User: The target is an ArnR1-like winged helix-turn-helix domain-containing protein from Nitrososphaera.

Target sequence: MREMIKNRSRQQIISSILEEAEGKGGAKKTAIMYGAYLSVSQLNGYLDLLKENGMLEYTTETRCYHTTEKGANFRKVYDEVAQVLRPKEGRFR

Starting nanobody, numbered sequentially along the chain: QVKLQESGGGLVQPGGSLRLSCASSVPISNLLFVGWYRQAPGKQRELVAGILQLFPPIYADSVKGRFTISRDDAKNTVFLQMNSLTTEDTAVYYCNAKQYRNGRGYNYWGQGTQVTVSS

The predicted pose of the binder on its target:
């Protein structure tokens, strides 16, 4: 059975990026792109925003993005706030 | 430590409007989240509206289109404009802020302001 992916808020997209890059060893750009269902153009904008705000960092040697402690805390705040507003159609992972 | 002071509550007729204010002892830009919760008698406290850093405002479905959250950074103040009020909006409204500082998350509450919608 196929599931249709619905439009997502910026908040849901950012939370997904931070979740993907929170894992051990971080995440490569392509893994984030697939995990968050983004085009390259969309992803670059979000990566820049998150890096500028200290929520994500990039390691040149491994070409991986890593969610910072600030980014992880931001995601916890979002999850806490969103649980009472949770849309029926969240992100699928 | 962040201190939050609500004001603007009161008694209003159905269909009326009120504007709540929440003054913060720190700039809003220092907060990951600032917003409004409400608690009606016998009910759990629920999110009404909020500003999460980097994002457009978030609204509960029950207030979407009627309430507007905004901020004045120069005054360190967040506002909740409440229009088309009904008796279902009667509650104590609390300002809430969440801050990330020194590797920790902190959660702050105001004392609340009563909103009563009654004919």
């Amino acid at each position: 059975m196929r599931e249709m992916i619905k439009n997502r808020s910026r908040q849901q997209i950012i939370s997904s990026i931070l979740e993907e890059a929170e894992g051990k060893g971080g995440a490569k750009k392509t893994a984030i792109m697939y995990g968050a269902y983004l085009s390259v153009s969309q992803l670059n904008g979000y990566l820049d925003l998150l890096k500028e705000n200290g929520m994500l960092e990039y390691t040149t040697e491994t070409r991986c993005y890593h969610t910072t402690e600030k980014g992880a805390n931001f995601r916890k705040v979002y999850d806490e706030v969103a649980q009472v507003l949770r849309p029926k159609e969240g992100r699928f992972r | 430590q962040v201190k939050l002071q609500e004001s603007g509550g009161g008694l209003v007729q159905p269909g009326g409007s009120l504007r709540l204010s929440c003054a913060s002892s720190v700039p809003i830009s220092n907060l990951l989240f600032v917003g409004w919760y409400r608690q009606a008698p016998g009910k759990q406290r629920e999110l009404v509206a909020g500003i999460l850093q980097l994002f457009p405002p978030i609204y509960a479905d029950s207030v979407k289109g009627r309430f507007t959250i905004s901020r004045d950074d120069a005054k360190n103040t967040v506002f909740l404009q409440m229009n088309s009020l009904t008796t279902e909006d009667t509650a104590v409204y609390y300002c809430n802020a969440k801050q990330y500082r020194n590797g920790r998350g902190y959660n702050y509450w105001g004392q609340g302001t009563q909103v009563t919608v009654s004919s």

All structures and effects here come from comparing computed predictions, not from measurements.

The first trial makes L54I and F55L in the binder's CDR2. What happens?

Expert: Predicted affinity increases, and this design becomes the incumbent. Ile54 keeps the old leucine's contacts with target Leu49, Asn53 and Met55, while Leu55 sits against target Arg10, Gln11, Ile14 and Phe74, as the phenylalanine did. Binder Gln53 gains a hydrogen bond to target Lys70, although a backbone hydrogen bond to target Gln11 and a salt bridge to target Glu80 disappear. The new shapes may seat the loop better, but neither mutation can be credited alone.

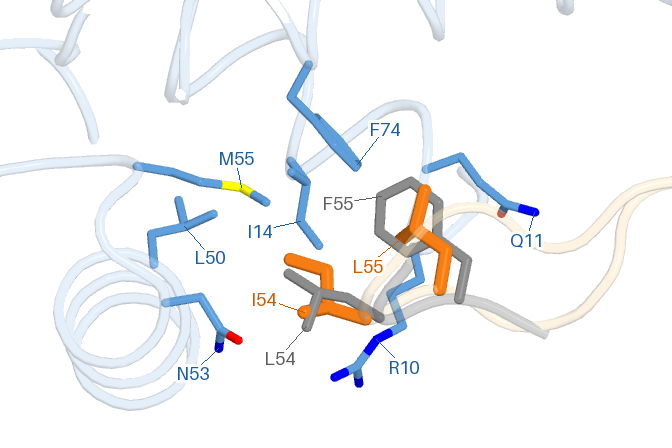
L54I and F55L near target Arg10, Gln11, Met55 and Phe74, with old side chains gray, new ones orange and target residues blue. The close-ups each come from a single predicted structure, whose polar contacts are dashed; the discussion ignores those that don't recur across predictions.

User: What about K98Y, in CDR3?

Expert: Predicted affinity is essentially unchanged, so the incumbent keeps Lys98. Both side chains rest against target Val77, and the tyrosine adds a hydrogen bond to target Asn73 that brings no evident benefit.

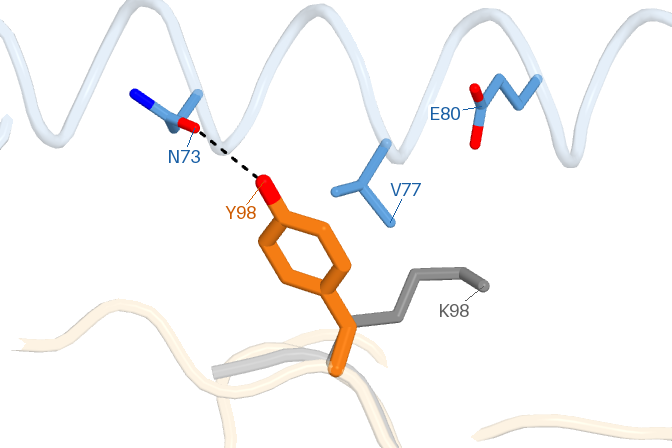
K98Y with target Asn73, Val77 and Glu80.

User: And G103S, further along that loop?

Expert: Predicted affinity holds level, and the mutation is not kept. Serine hydrogen-bonds to target Glu69, which glycine only grazes. Binder Lys98 regains its salt bridge with target Glu80 while binder Ile58 leaves target Leu85, so gains and losses may cancel.

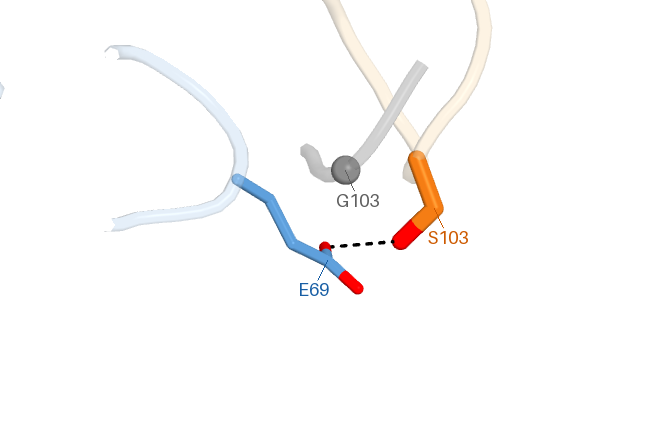
G103S beside target Glu69.

User: How does F33V in CDR1 fare together with Y100N in CDR3?

Expert: Predicted affinity falls sharply. In the incumbent, Phe33 covers target Val77 and Val81, and Tyr100 lies along target Glu69, Lys70 and Asn73, hydrogen-bonding to the glutamate. The variant cannot be placed reliably, so its contacts are unknown. Losing the rings may remove needed packing, though either mutation could be responsible.

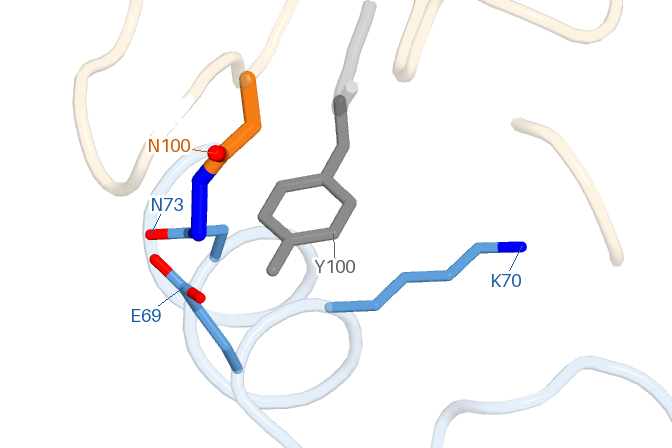
Y100N with target Glu69, Lys70 and Asn73.

User: Suppose F33Y is combined with P57I and Y59L in CDR2.

Expert: That decreases predicted affinity. Tyr33 still meets target Val77 and Val81, but brings a polar hydroxyl to a nonpolar patch. Binder Pro57 and Tyr59 brush target Gln11 and Leu85 respectively, whereas their replacements make no lasting contact. The cost could come from the hydroxyl or from a reshaped CDR2.

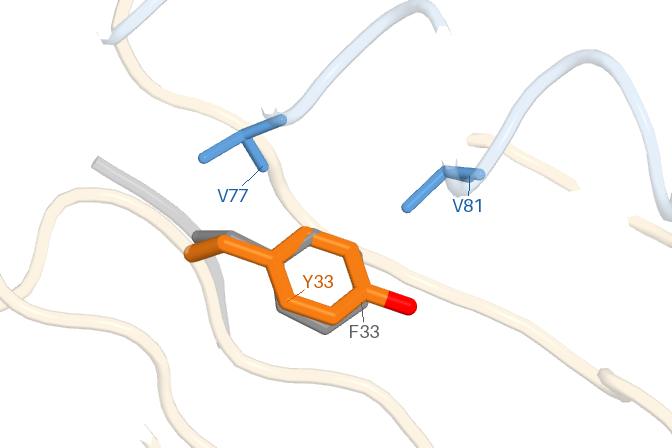
F33Y against target Val77 and Val81.

User: What do L52P and I54T in CDR2 do alongside Y100R?

Expert: They bring a large decrease in predicted affinity, with no dependable model of the complex. The incumbent's Leu52 nestles against target Phe74, Val77 and Tyr78, and its Ile54 against target Leu49, Asn53 and Met55. Proline might distort the loop, threonine offers less nonpolar surface, and arginine puts a positive charge near target Lys70. These possibilities cannot be separated here.

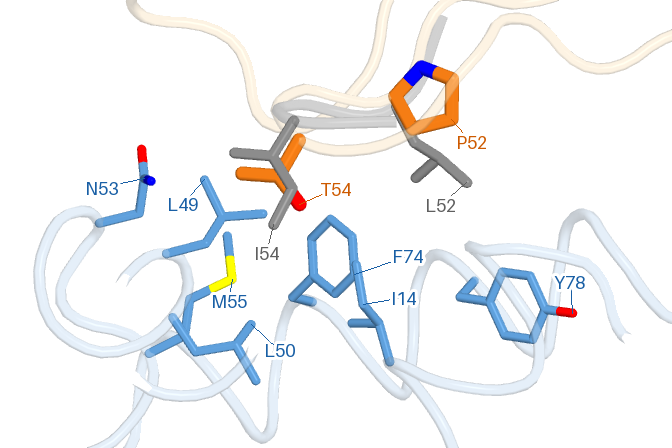
I54T and L52P, overlaid on the earlier design's pose, with target Leu49, Met55, Phe74 and Tyr78.

User: Next come L55W and G103A. What is the result?

Expert: Predicted affinity falls steeply. Compared with leucine, Trp55 gives up target Arg10 and reaches target Tyr78. Ala103 skims target Glu69 just as glycine does, but binder Tyr100 loses its hold on target Glu69 and Lys70. The bulky indole may shift the binder, although the alanine could also disturb CDR3.

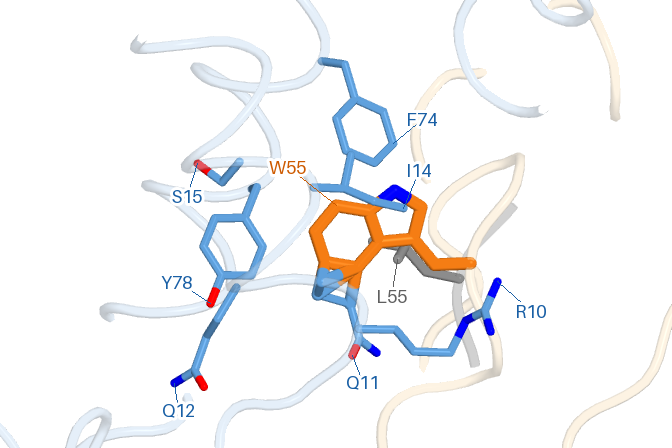
L55W among target Arg10, Gln11, Ile14, Phe74 and Tyr78.

User: How about L32R in CDR1 with Y100A?

Expert: Predicted affinity decreases greatly, and the variant's position on the target is uncertain. The incumbent's Leu32 fits against target Lys70, Asn73 and Phe74, where arginine would bring a like charge close to the lysine. Alanine also strips away the ring and hydroxyl of binder Tyr100. Either change might contribute.

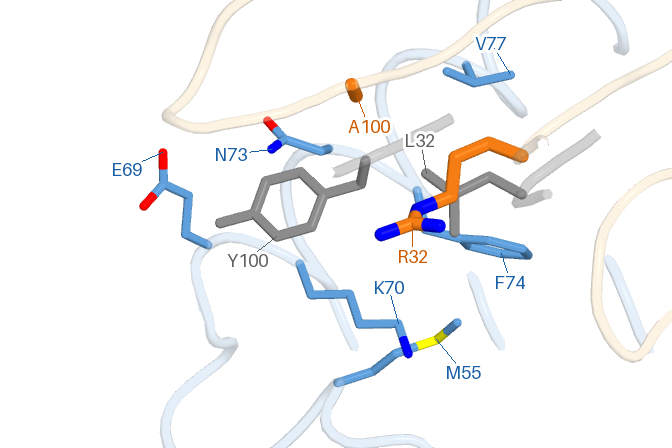
L32R and Y100A with target Glu69, Lys70, Asn73 and Phe74.

User: What follows from I58L in CDR2 with Y100S and R104Q in CDR3?

Expert: Predicted affinity rises, and all three mutations enter the incumbent. Leu58 keeps the contact with target Leu85 and exchanges target Val81 for Gln11. Ser100 loses target Glu69 but stays against Lys70 and Asn73, now hydrogen-bonding to the latter. Gln104 lightly touches target Asn73, where arginine had no stable contact, and binder Lys98 again pairs with target Glu80. The individual contributions are unclear, but binder position 100 evidently can do without a ring.

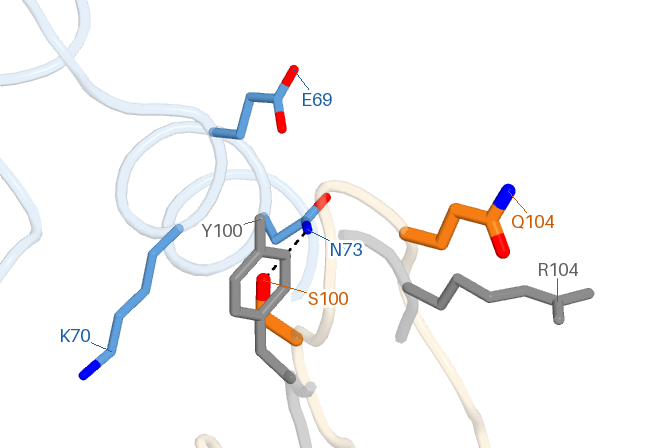
Y100S and R104Q with target Glu69, Lys70 and Asn73.

User: What happens with L32M and L52F?

Expert: There is a large fall in predicted affinity. Both residues keep the leucines' partners, with Met32 adding target Val77 and Phe52 adding target Val81. However, binder Phe33 comes off target Val77, and binder Gln53 loses its hydrogen bond to target Lys70. Longer or bulkier side chains may crowd their neighbors even while touching more of the target.

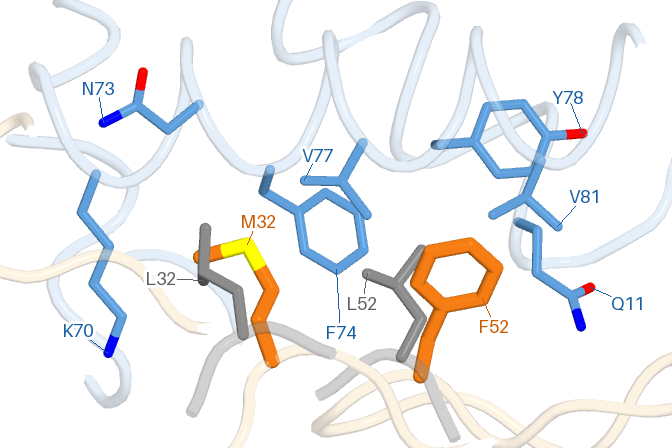
L52F and L32M with target Lys70, Phe74, Val77, Tyr78 and Val81.

User: And the combination of I54L, L58Y and G103Y?

Expert: Predicted affinity decreases sharply. Leu54 gains a backbone hydrogen bond to target Arg10 but loses target Phe74, and Tyr58 trades target Gln11 and Leu85 for Val81. Tyr103 lacks the backbone hydrogen bond that this incumbent's glycine makes to target Glu69, and binder Ser100 separates from target Asn73. Both loops seem disturbed, so no single mutation takes the blame.

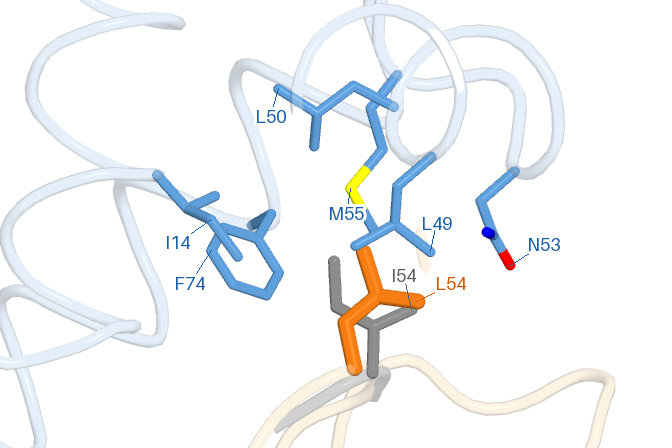
I54L with target Leu49, Asn53, Met55 and Phe74.

User: What if CDR2 takes L55V, P56G and L58P?

Expert: Predicted affinity falls. Val55 retains target Gln11 but loses Arg10 and Phe74. Gly56 forms a backbone hydrogen bond to target Gln11, which proline only brushes, and Pro58 moves from that glutamine to target Val81 while keeping Leu85. Binder Leu52 and Ile54 also shed contacts, suggesting a looser fit across the loop.

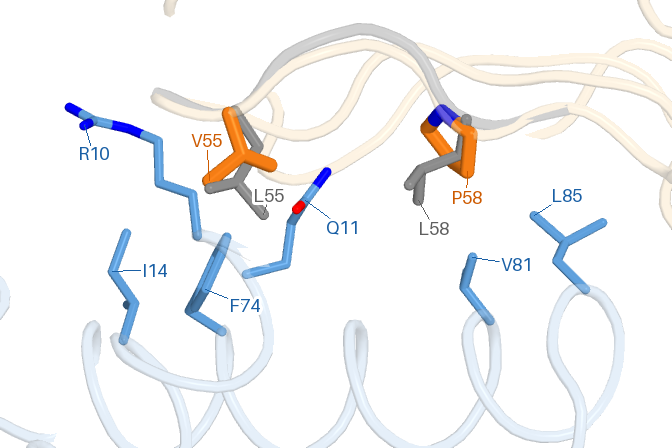
L55V and L58P with target Arg10, Gln11, Phe74, Val81 and Leu85.

User: How do L52W and G103P turn out?

Expert: The pair decreases predicted affinity. Trp52 adds target Val81 to the leucine's contacts, but binder Phe33 loses target Val77, and the binder's framework residue Leu47 exchanges target Val81 and Val84 for Leu85. Pro103 leans on target Glu69, with its backbone now bonding to target Lys76. As with phenylalanine at binder position 52, crowding is plausible but not isolated.

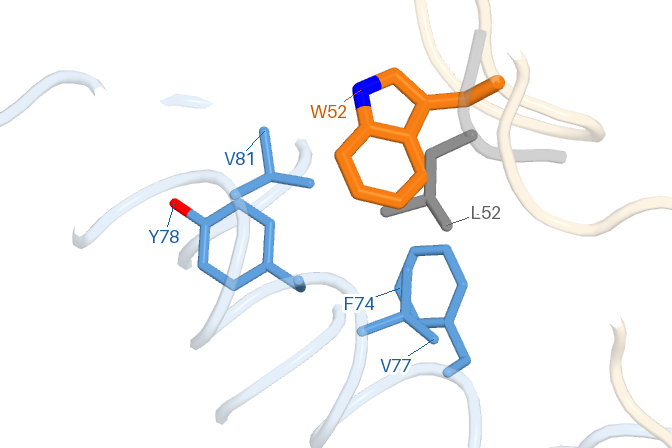
L52W with target Phe74, Val77, Tyr78 and Val81.

User: What does L55V do alone?

Expert: Predicted affinity falls with this mutation by itself. Leucine spans target Arg10, Gln11 and Phe74, while valine reaches only the glutamine. A new backbone hydrogen bond from binder Ile54 to target Arg10 does not compensate. Valine is probably too short for this site.

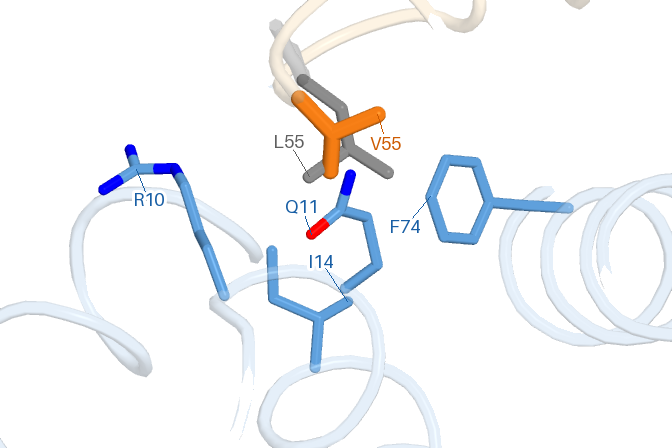
L55V with target Arg10, Gln11, Ile14 and Phe74.

User: What about Q53M in CDR2 with S100H?

Expert: Predicted affinity stays about the same, and the incumbent stands. Binder Met53 gives up glutamine's hydrogen bond to target Lys70 for broader packing across target Asn53, Met55, Lys70 and Phe74. His100 preserves serine's hydrogen bond to target Asn73. The added packing may roughly offset what is lost.

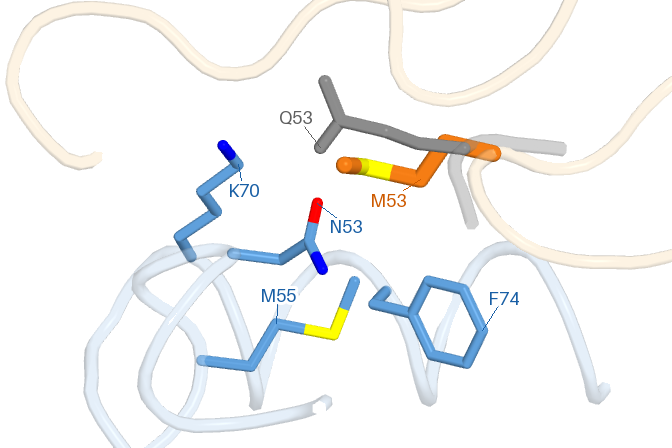
Q53M with target Asn53, Met55, Lys70 and Phe74.

User: What is the effect of L32T and F33Y, side by side in CDR1?

Expert: Predicted affinity falls a long way, and no trustworthy arrangement of the complex emerges. The incumbent's Leu32 and Phe33 cover a helical stretch of the target that includes Phe74, Val77 and Val81. Both replacements add hydroxyls and threonine is shorter, which probably suits that greasy surface poorly.

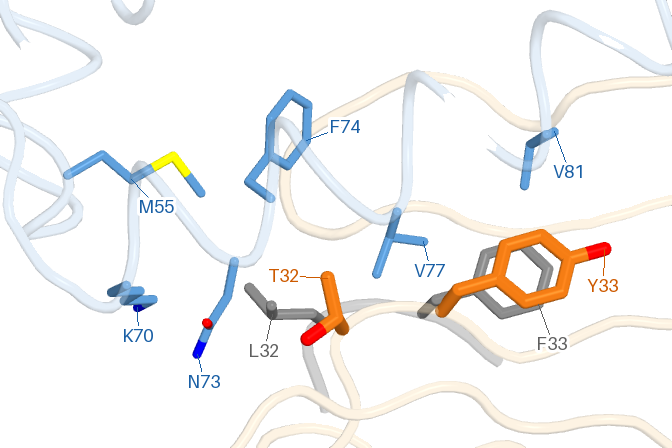
L32T and F33Y with target Lys70, Asn73, Phe74, Val77 and Val81.

User: And P56G on its own?

Expert: Predicted affinity increases, making this the incumbent. Proline has only glancing contact with target Arg10 and Gln11, and glycine has no persistent contact at all. The changes lie elsewhere: binder Leu32 takes over target Val77 from binder Leu52, and binder Phe33 and Leu47 reach target Leu85. A more flexible loop may let the binder settle better. In the earlier trial with L55V and L58P, those mutations may have masked the benefit.

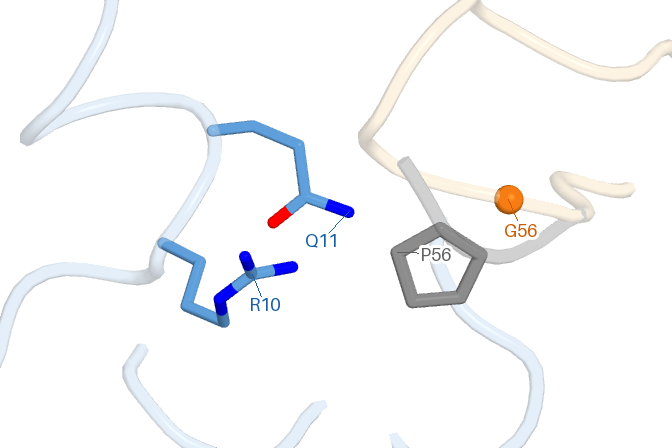
P56G beside target Arg10 and Gln11.

User: How does Q53E fare with G103S?

Expert: Predicted affinity decreases. Binder Glu53 stays on target Met55 and turns the hydrogen bond with target Lys70 into a salt bridge, while binder Arg101 pairs with target Glu69. Yet target Asn73 loses its hydrogen bonds to binder Ser100 and to the backbone at binder position 103. Those losses may outweigh the charge pairs, though G103S alone was neutral in an earlier incumbent.

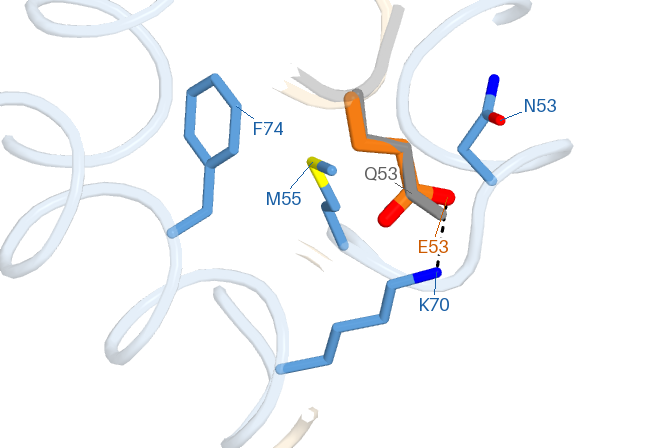
Q53E with target Asn53, Met55, Lys70 and Phe74.

User: What does Q53L do?

Expert: Predicted affinity hardly moves, so the glutamine stays. Leucine keeps the contact with target Met55 but cannot make the side-chain hydrogen bond to target Lys70. Elsewhere, binder Lys64 bonds to the backbone of target Pro87. The bond to target Lys70 appears replaceable.

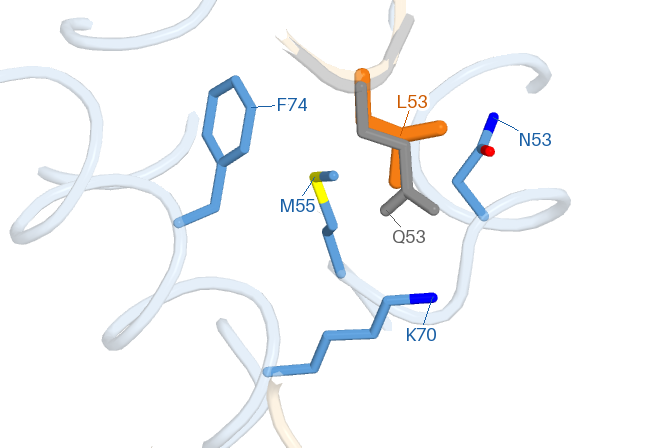
Q53L with target Asn53, Met55, Lys70 and Phe74.

User: Which design is best overall?

Expert: It is the incumbent carrying L54I, F55L, P56G, I58L, Y100S and R104Q. Its predicted affinity rises far above that of the starting design, and its interface is modelled with confidence.

Final sequence: QVKLQESGGGLVQPGGSLRLSCASSVPISNLLFVGWYRQAPGKQRELVAGILQILGPLYADSVKGRFTISRDDAKNTVFLQMNSLTTEDTAVYYCNAKQSRNGQGYNYWGQGTQVTVSS

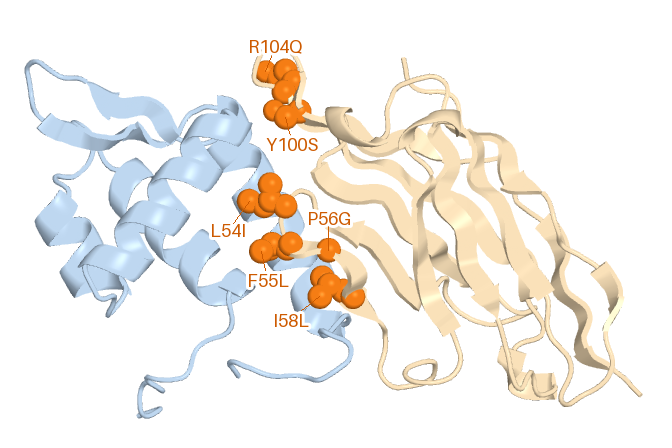
The whole final complex, with the target pale blue, the binder pale orange and side chains that differ from the start as orange spheres.

User: What does this target want from a binder?

Expert: The predictions favor nonpolar coverage of target Phe74, Val77, Tyr78, Val81, Val84 and Leu85, supplied by binder Leu32, Phe33, Leu47, Leu52 and Leu58. Next to that strip they favor medium-sized aliphatic side chains, with binder Ile54 against target Leu49 and Met55, and binder Leu55 reaching target Arg10, Gln11 and Phe74. Glycine is preferred to proline at binder position 56, the only gain traced to a single mutation.

At the polar edge, the favored design hydrogen-bonds to target Asn73 through its Ser100 and the backbone of its Gly103, and pairs its Lys98 with target Glu80. There is latitude here, since binder position 53 accepts glutamine, methionine or leucine, position 98 lysine or tyrosine, and position 100 tyrosine, serine or histidine.

The predictions argue against shortening binder Leu55 to valine. With less certainty, because the mutations came in groups, they also disfavor polar replacements at binder positions 32 and 33, aromatic rings or proline at 52, and tryptophan at 55. An extra hydrogen bond or salt bridge does not reliably raise predicted affinity, especially when neighboring contacts are lost along the way.